# Designing a minibinder for a Poribacteria nucleotidyltransferase domain

A tryptophan marks one side of this binding site, in a strand whose backbone is available to pair with a binder. Phenylalanines, helices and a cluster of aspartates fill out the surface. The target was a polymerase beta nucleotidyltransferase domain-containing protein from a Poribacteria bacterium, possibly just one domain of it, and the binder had 91 residues. All structures and outcomes here were predicted by a model, and none was measured.

Target sequence: MLLADQPHQELLSNRPHVEKLWEFVDRVLKQKGDEVEFIVLYGSMAKGNWSVGSDYDVLIGLCVDDGKRFIDRLYDYSLLTSAPIDIFAYSQSELDIMFSNFHLTLLESLNHGIVLFDRGRWAEMQKQFKAWKTSGVIEQIPVGWRFKKEQGNTRDN

Starting binder: MKKYLLALKKEIQSGDVKIQYILKAEKDDKGKKIVKLRIIIERDEGDDIVQKGFTFEITNRKDLKELREKIKDLEELFEVIDFIEDLLGLN

Computed backbone of the complex, before any changes:
């Protein structure tokens, strides 16, 4: 069962095959819920500028480090749906690195994403994201972002 | 129902430019192949880093030609064109 509040369900009601999205989210939470921290819809379906044939873009964050390669985790989650849902799932440590390095997918998801499930980490990240935008640490530009260079910081894939 | 053929992730550093991409290849029940390519380009501009993202779906030679035109100034990515061409059987 999807646990998103009523306004999110109404916002997405006209998306093609949205019932498949809800079915996927329910299956993820029932089968892998112990490791899931958040599930966020991003991309054209979230922005409202989808076209016929667009995929749902779904970002899943874990609250654990499961020891899997990024590609293997991607495959495992993709088995939970046959619908056109494009999935990325990141471990706790991968999210820490991506967030501290202003990873484009996270910034875009924080900027336009619709939260389908959150244990609290996504809300905390949104607060920091707002602070970064207000302070000028990050700035949205066409097709991307500009951000302050961090001394000694190591970027990770 | 689509079949997942492969996925790969690569990072290339060339001077002040860092390129990351994720390539996914899929095949539906009718044998139609689709390559989905996500590219993130970061340029070190001194005090700031500027990052930009691009997404492509490639199923035919026209799509491949559009990708080639878009990345024509990014020699680091030229081998990706040949790889996609091979995956889709367009050579």

The starting binder met the target mainly through four strands. The first two lay against target Phe70, Ile71, Leu74, Tyr75 and Phe88. The third reached target Asp55 and Leu104, and the fourth paired with the backbone of target Val143, Trp145 and Phe147.

Each variant carried mutations in the binder and was compared with the incumbent, the best design up to that point.

## 1. Lys2Leu + Val50Leu

Predicted binding was unchanged. Binder Lys2 had only grazed target Ala83, Pro84 and Ile85, and leucine made no lasting contact there. In the fourth strand, Leu50 kept valine's packing against target Arg146 and also reached Ile141. The extra hydrophobic contact brought no evident net gain, and the starting design stayed the incumbent.

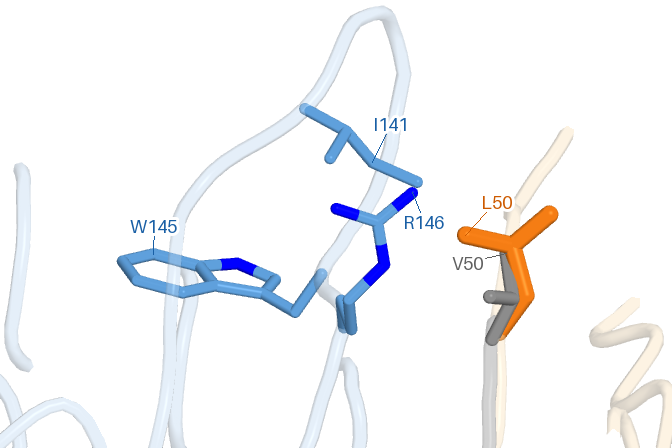
Val50Leu beside target Ile141, Trp145 and Arg146, with the old side chain gray, the new one orange and target residues blue. These views use one predicted model apiece and draw its polar contacts as dashes; the text goes by what most predictions agree on, which may be fewer bonds.

## 2. Lys2Phe + Leu8Phe

Predicted affinity held level. In its loop, binder Phe2 settled against target Pro84, a common partner for aromatic rings. Position 8, in the first strand, merely exchanged a glancing contact with target Ile71 for one with Phe70. Neither mutation was kept.

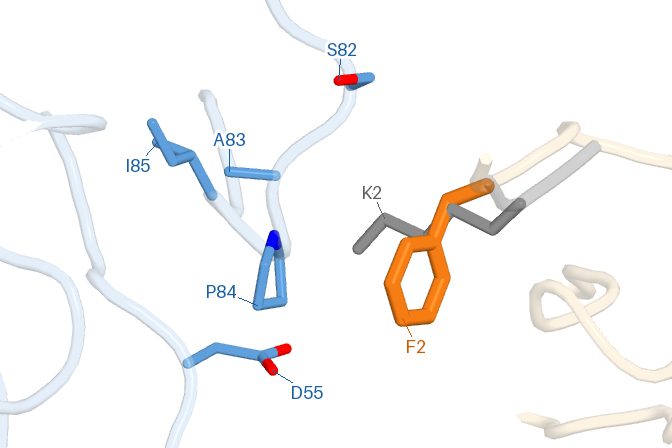
Lys2Phe near target Ser82, Pro84 and Asp55.

## 3. Ala7Ser + Asp48Glu

This variant was expected to bind about as well as the incumbent. Binder Ala7 had packed against target Ile71, whereas the more polar serine only brushed Ile71 and Leu74. Binder Glu48 preserved the salt bridge to target Arg146, and its longer side chain also lay against Phe147 and Lys148. A small loss may have offset a small gain, or both may have been immaterial. The incumbent stood.

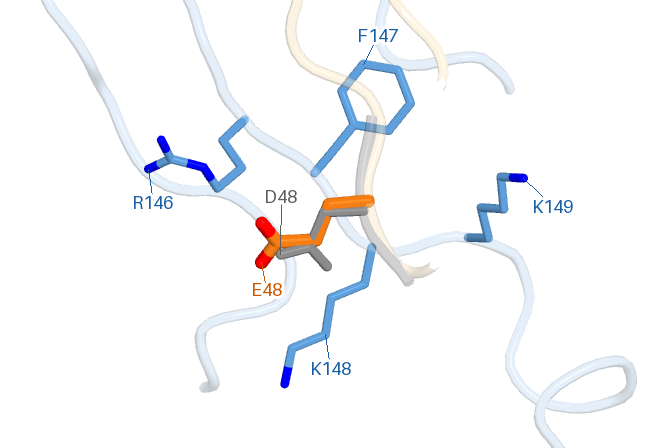
Asp48Glu alongside target Arg146, Phe147 and Lys148.

## 4. Lys2Arg + Asp47Glu

Predicted affinity rose. Where lysine had hardly engaged, binder Arg2 formed a salt bridge with target Asp55, packed against Pro84 and made a backbone hydrogen bond with Ser82. Arginine's long side chain and broad, charged tip suit a site with an acid near a proline. Binder Glu47, also in a loop, retained the backbone hydrogen bond to target Lys149, while Ala7 gained contact with target Leu74.

The contacts pointed to Arg2 as the likelier cause, though neither mutation was tested alone. Both were carried forward in the new incumbent.

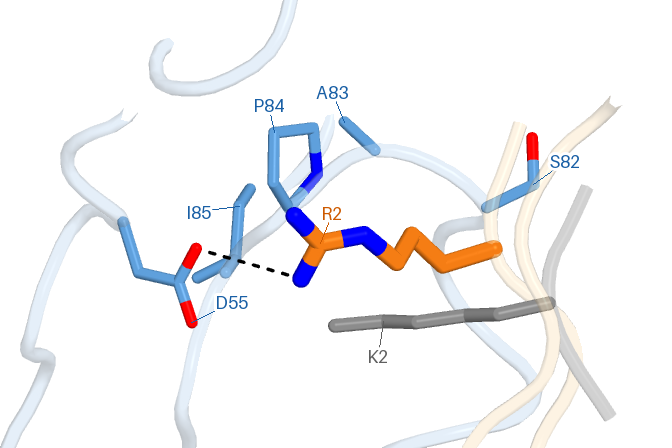
Lys2Arg with target Asp55, Ser82 and Pro84.

## 5. Lys36His + Lys52Pro

Predicted affinity fell sharply. The variant could not be placed on the target with confidence, so its new contacts were unknown. In the incumbent, Lys36 of the third strand had formed salt bridges with target Asp55, Asp57 and Asp86, and Lys52 of the fourth had packed against target Ile141 and Val143.

Histidine is shorter than lysine and usually neutral, making it a poor substitute at an acidic cluster. Proline lacks a backbone NH and can distort a strand. Either could have caused the drop, and both were discarded.

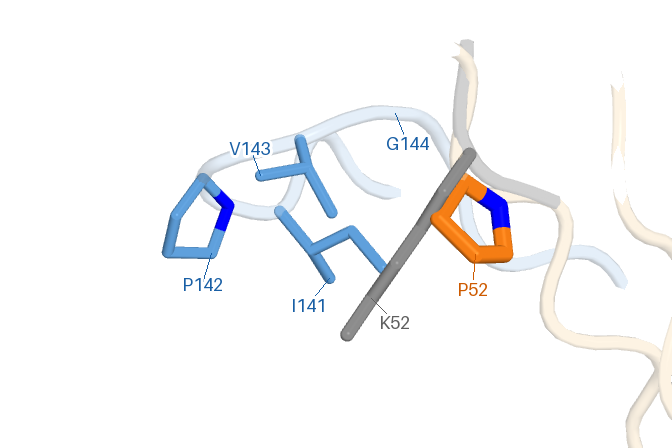
Lys52Pro near target Ile141, Pro142 and Val143.

## 6. Leu8Met + Lys24Val

Predicted binding was neither improved nor reduced. Binder Met8 lost leucine's faint contact with target Ile71. In the second strand, Val24 gave up lysine's salt bridge to target Asp86 and scarcely reached Leu74.

Meanwhile, binder Arg2 left target Asp55 and Ser82 to bond with Asp86 and the backbone of Ile85. This shift may have covered for the missing lysine. The incumbent was retained.

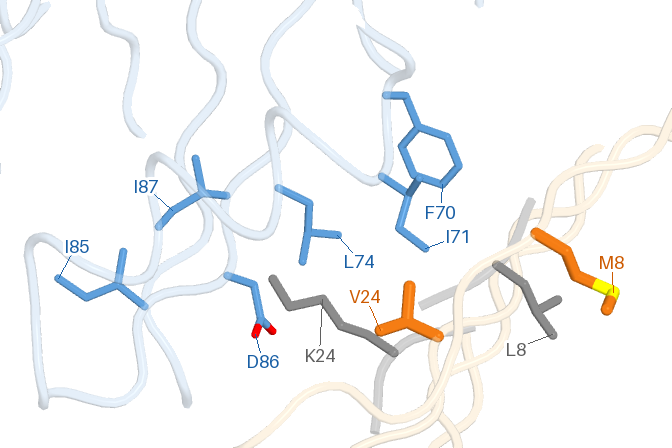
Lys24Val and Leu8Met facing target Ile71, Leu74 and Asp86.

## 7. Lys9Trp + Lys24Tyr

The variant was expected to be no stronger or weaker a binder. In the first strand, Trp9 packed against target Phe70, as lysine had. Binder Tyr24 replaced the salt bridge to target Asp86 with a hydrogen bond and lay against Leu74 and Phe88. Its ring and hydroxyl plausibly stood in for lysine's hydrocarbon stem and polar tip. Neither mutation was adopted.

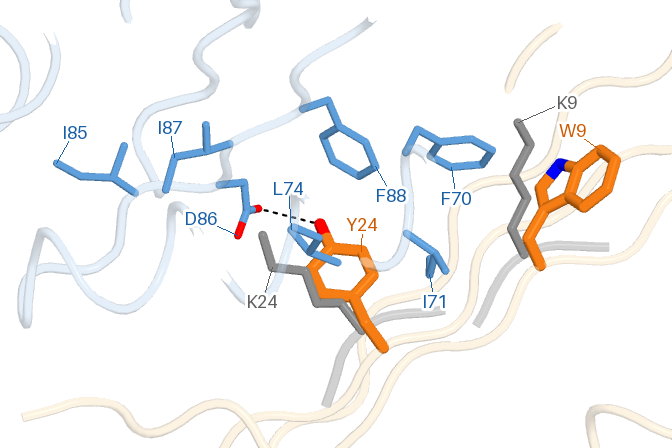
Lys24Tyr and Lys9Trp among target Phe70, Leu74, Asp86 and Phe88.

## 8. Lys9His + Gln20Glu

Predicted binding was improved. Binder His9 maintained the packing against target Phe70. In the second strand, Gln20 had been at the edge of contact with target His103, and glutamate now hydrogen-bonded to it. A carboxylate is a good acceptor for a histidine NH, so this bond was a plausible source of the gain, although His9 may have contributed.

Other contacts shifted too: binder Tyr4 moved from target Leu74 to Ser78, and binder Glu45 lost its salt bridge to target Arg146. The variant became the incumbent, with both mutations retained.

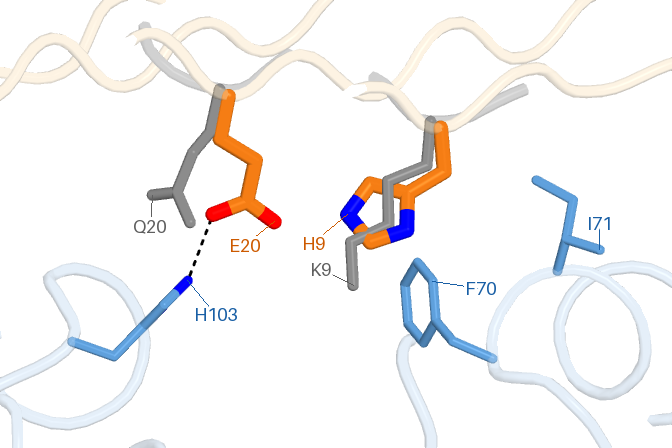
Lys9His and Gln20Glu with target Phe70 and His103.

## 9. Tyr4Leu + Leu8Ile

There was no appreciable change in predicted affinity. Binder Leu4 packed against the same helical residues as tyrosine, target Tyr75 and Ser78, suggesting that an aromatic ring was dispensable there. Binder Ile8 remained marginal to target Ile71. The incumbent held.

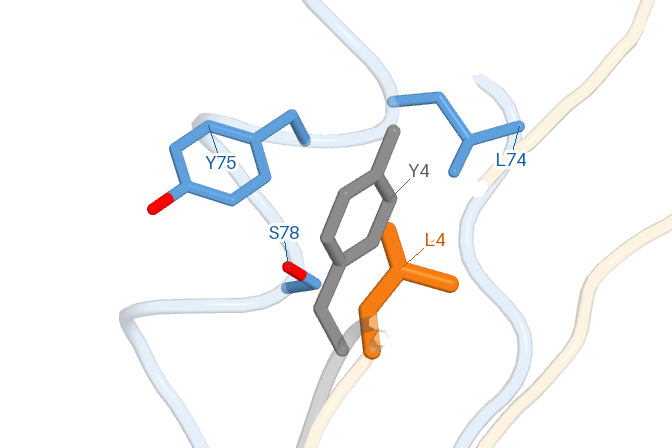
Tyr4Leu against target Leu74, Tyr75 and Ser78.

## 10. Tyr4Trp + Ile22Trp

This variant was expected to be a weaker binder. Binder Trp4 kept target Tyr75 but lost Ser78. In the second strand, Trp22 retained isoleucine's contacts with target Phe70 and Phe88 and extended to His103. Binder Arg2 also lost its backbone hydrogen bond to target Ser82.

One or both bulky rings may have nudged the binder out of its preferred seating. Their effects could not be separated, and both were dropped.

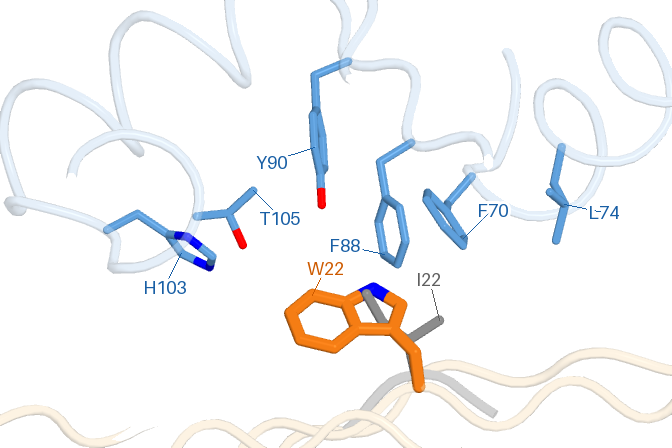
Ile22Trp among target Phe70, Phe88 and His103.

## 11. Ile22Val + Gly53Pro

Predicted binding stayed much the same. The smaller binder Val22 still reached target Phe70 and Phe88. In the fourth strand, Pro53 lost glycine's backbone hydrogen bond to target Val143 but packed against Val143 and Leu104. Its neighbours Lys52 and Phe54 lost their packing on the target.

The proline's hydrophobic contacts may have compensated, though the contacts did not fully explain this tolerance. The incumbent remained.

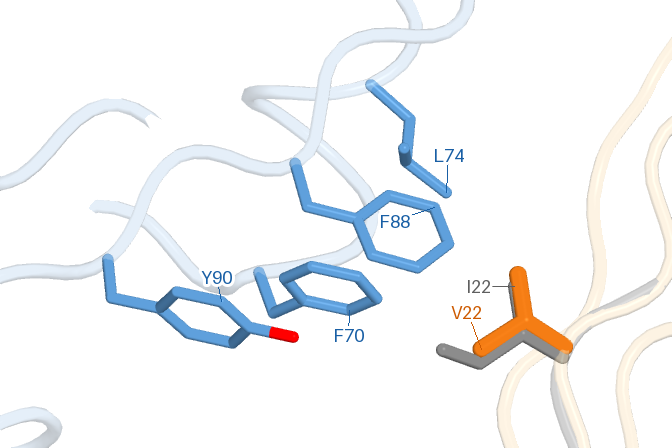
Ile22Val beside target Phe70 and Phe88.

## 12. Tyr4Leu + Arg38Phe

Predicted affinity neither rose nor fell. Binder Leu4 again matched tyrosine's contacts with target Tyr75 and Ser78. In the third strand, Arg38 had hydrogen-bonded to target Tyr42 and packed against Phe88. Phenylalanine lost the hydrogen bond but lay against Phe88 and Asp86, apparently an even exchange. Neither mutation was carried forward.

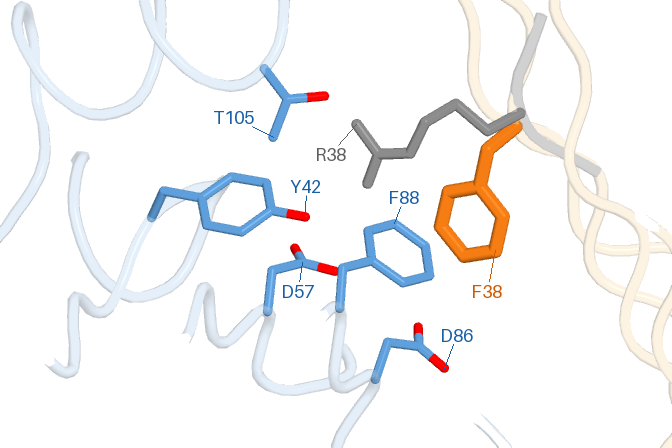
Arg38Phe near target Tyr42, Asp86 and Phe88.

## 13. Ala25Leu + Arg38Phe

Predicted binding was essentially unchanged. Binder position 25, in the second strand, had no persistent target contact as either alanine or leucine. Binder Phe38 again packed against target Asp86 and Phe88, supporting the inference that the hydrogen bond to Tyr42 was replaceable. The incumbent was kept.

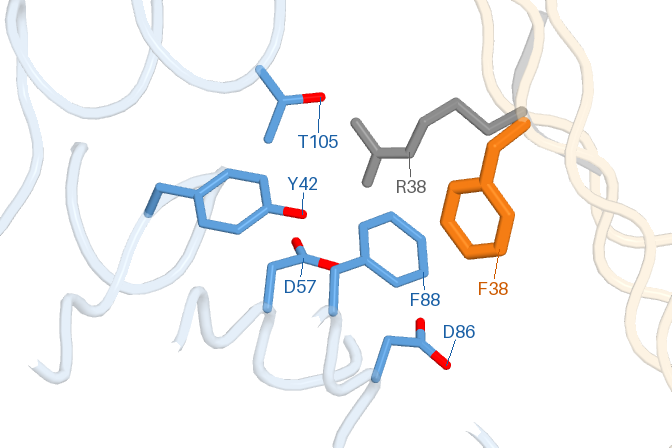
Arg38Phe with target Asp57, Asp86 and Phe88.

## 14. Glu47Asp + Lys52Ile

The variant matched the incumbent in predicted affinity. Restoring aspartate at binder position 47 preserved the backbone hydrogen bond to target Lys149, further hinting that Arg2 had driven the gain in variant 4. Binder Ile52 kept target Val143 but lost Ile141, and binder Phe54 lost Val143. Position 52 therefore seemed not to require lysine. Neither mutation was retained.

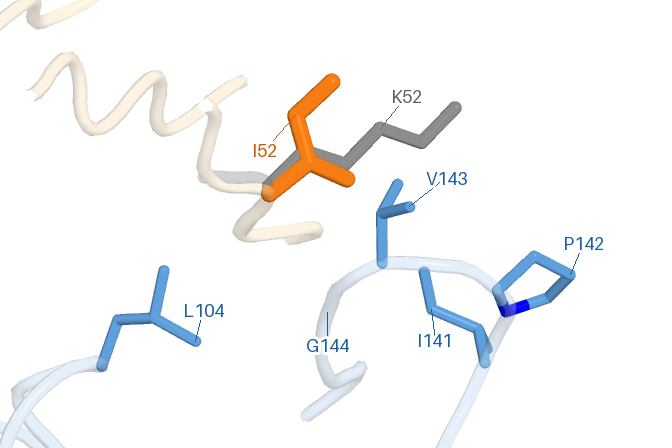
Lys52Ile near target Ile141 and Val143.

## 15. Glu42Met + Glu47Gln

Predicted binding remained level. In the third strand, Met42 traded glutamate's salt bridge with target Arg155 for packing against Phe147. Binder Gln47 kept the bond to target Lys149, as might be expected of an interaction made by the backbone. The incumbent stayed in place.

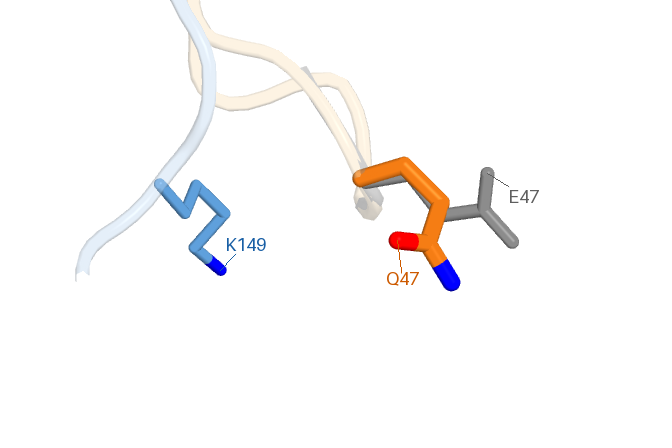
Glu47Gln beside target Lys149.

## The resulting design

The best design overall was variant 8, which differed from the start by Lys2Arg + Lys9His + Gln20Glu + Asp47Glu. Its predicted affinity was far higher than that of the starting binder, and its interface was modelled with confidence.

Final binder: MRKYLLALHKEIQSGDVKIEYILKAEKDDKGKKIVKLRIIIERDEGEDIVQKGFTFEITNRKDLKELREKIKDLEELFEVIDFIEDLLGLN

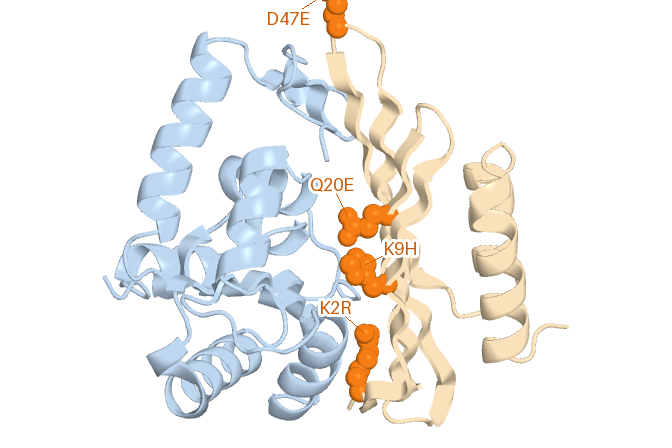
The final complex, with the target pale blue, the binder pale orange and side chains differing from the start as orange spheres.

## What the target wants

The predictions favored well-placed polar partners around a moderately sized hydrophobic contact. Arginine at binder position 2 suited target Asp55 and Pro84, and glutamate at position 20 suited target His103, although each arrived with a companion mutation. Lys36, facing the target's aspartates, appeared worth preserving.

The modelled interface also rested on backbone pairing between binder Ile49, Gln51 and Gly53 and target Phe147, Trp145 and Val143. Binder Gln51 further bonded to the backbone of target Phe102 and Leu104, and an acid at position 48 met target Arg146.

For packing, the predictions accepted isoleucine or valine at binder position 22 against target Phe70 and Phe88, and tyrosine or leucine at position 4 against target Tyr75. His9 lay against target Phe70. Binder positions 8, 24, 25, 38, 42 and 47 tolerated the substitutions tried.

The predictions disfavored tryptophans at binder positions 4 and 22 together and, most strongly, histidine at 36 combined with proline at 52. Extra hydrophobic contact did not in itself raise predicted affinity.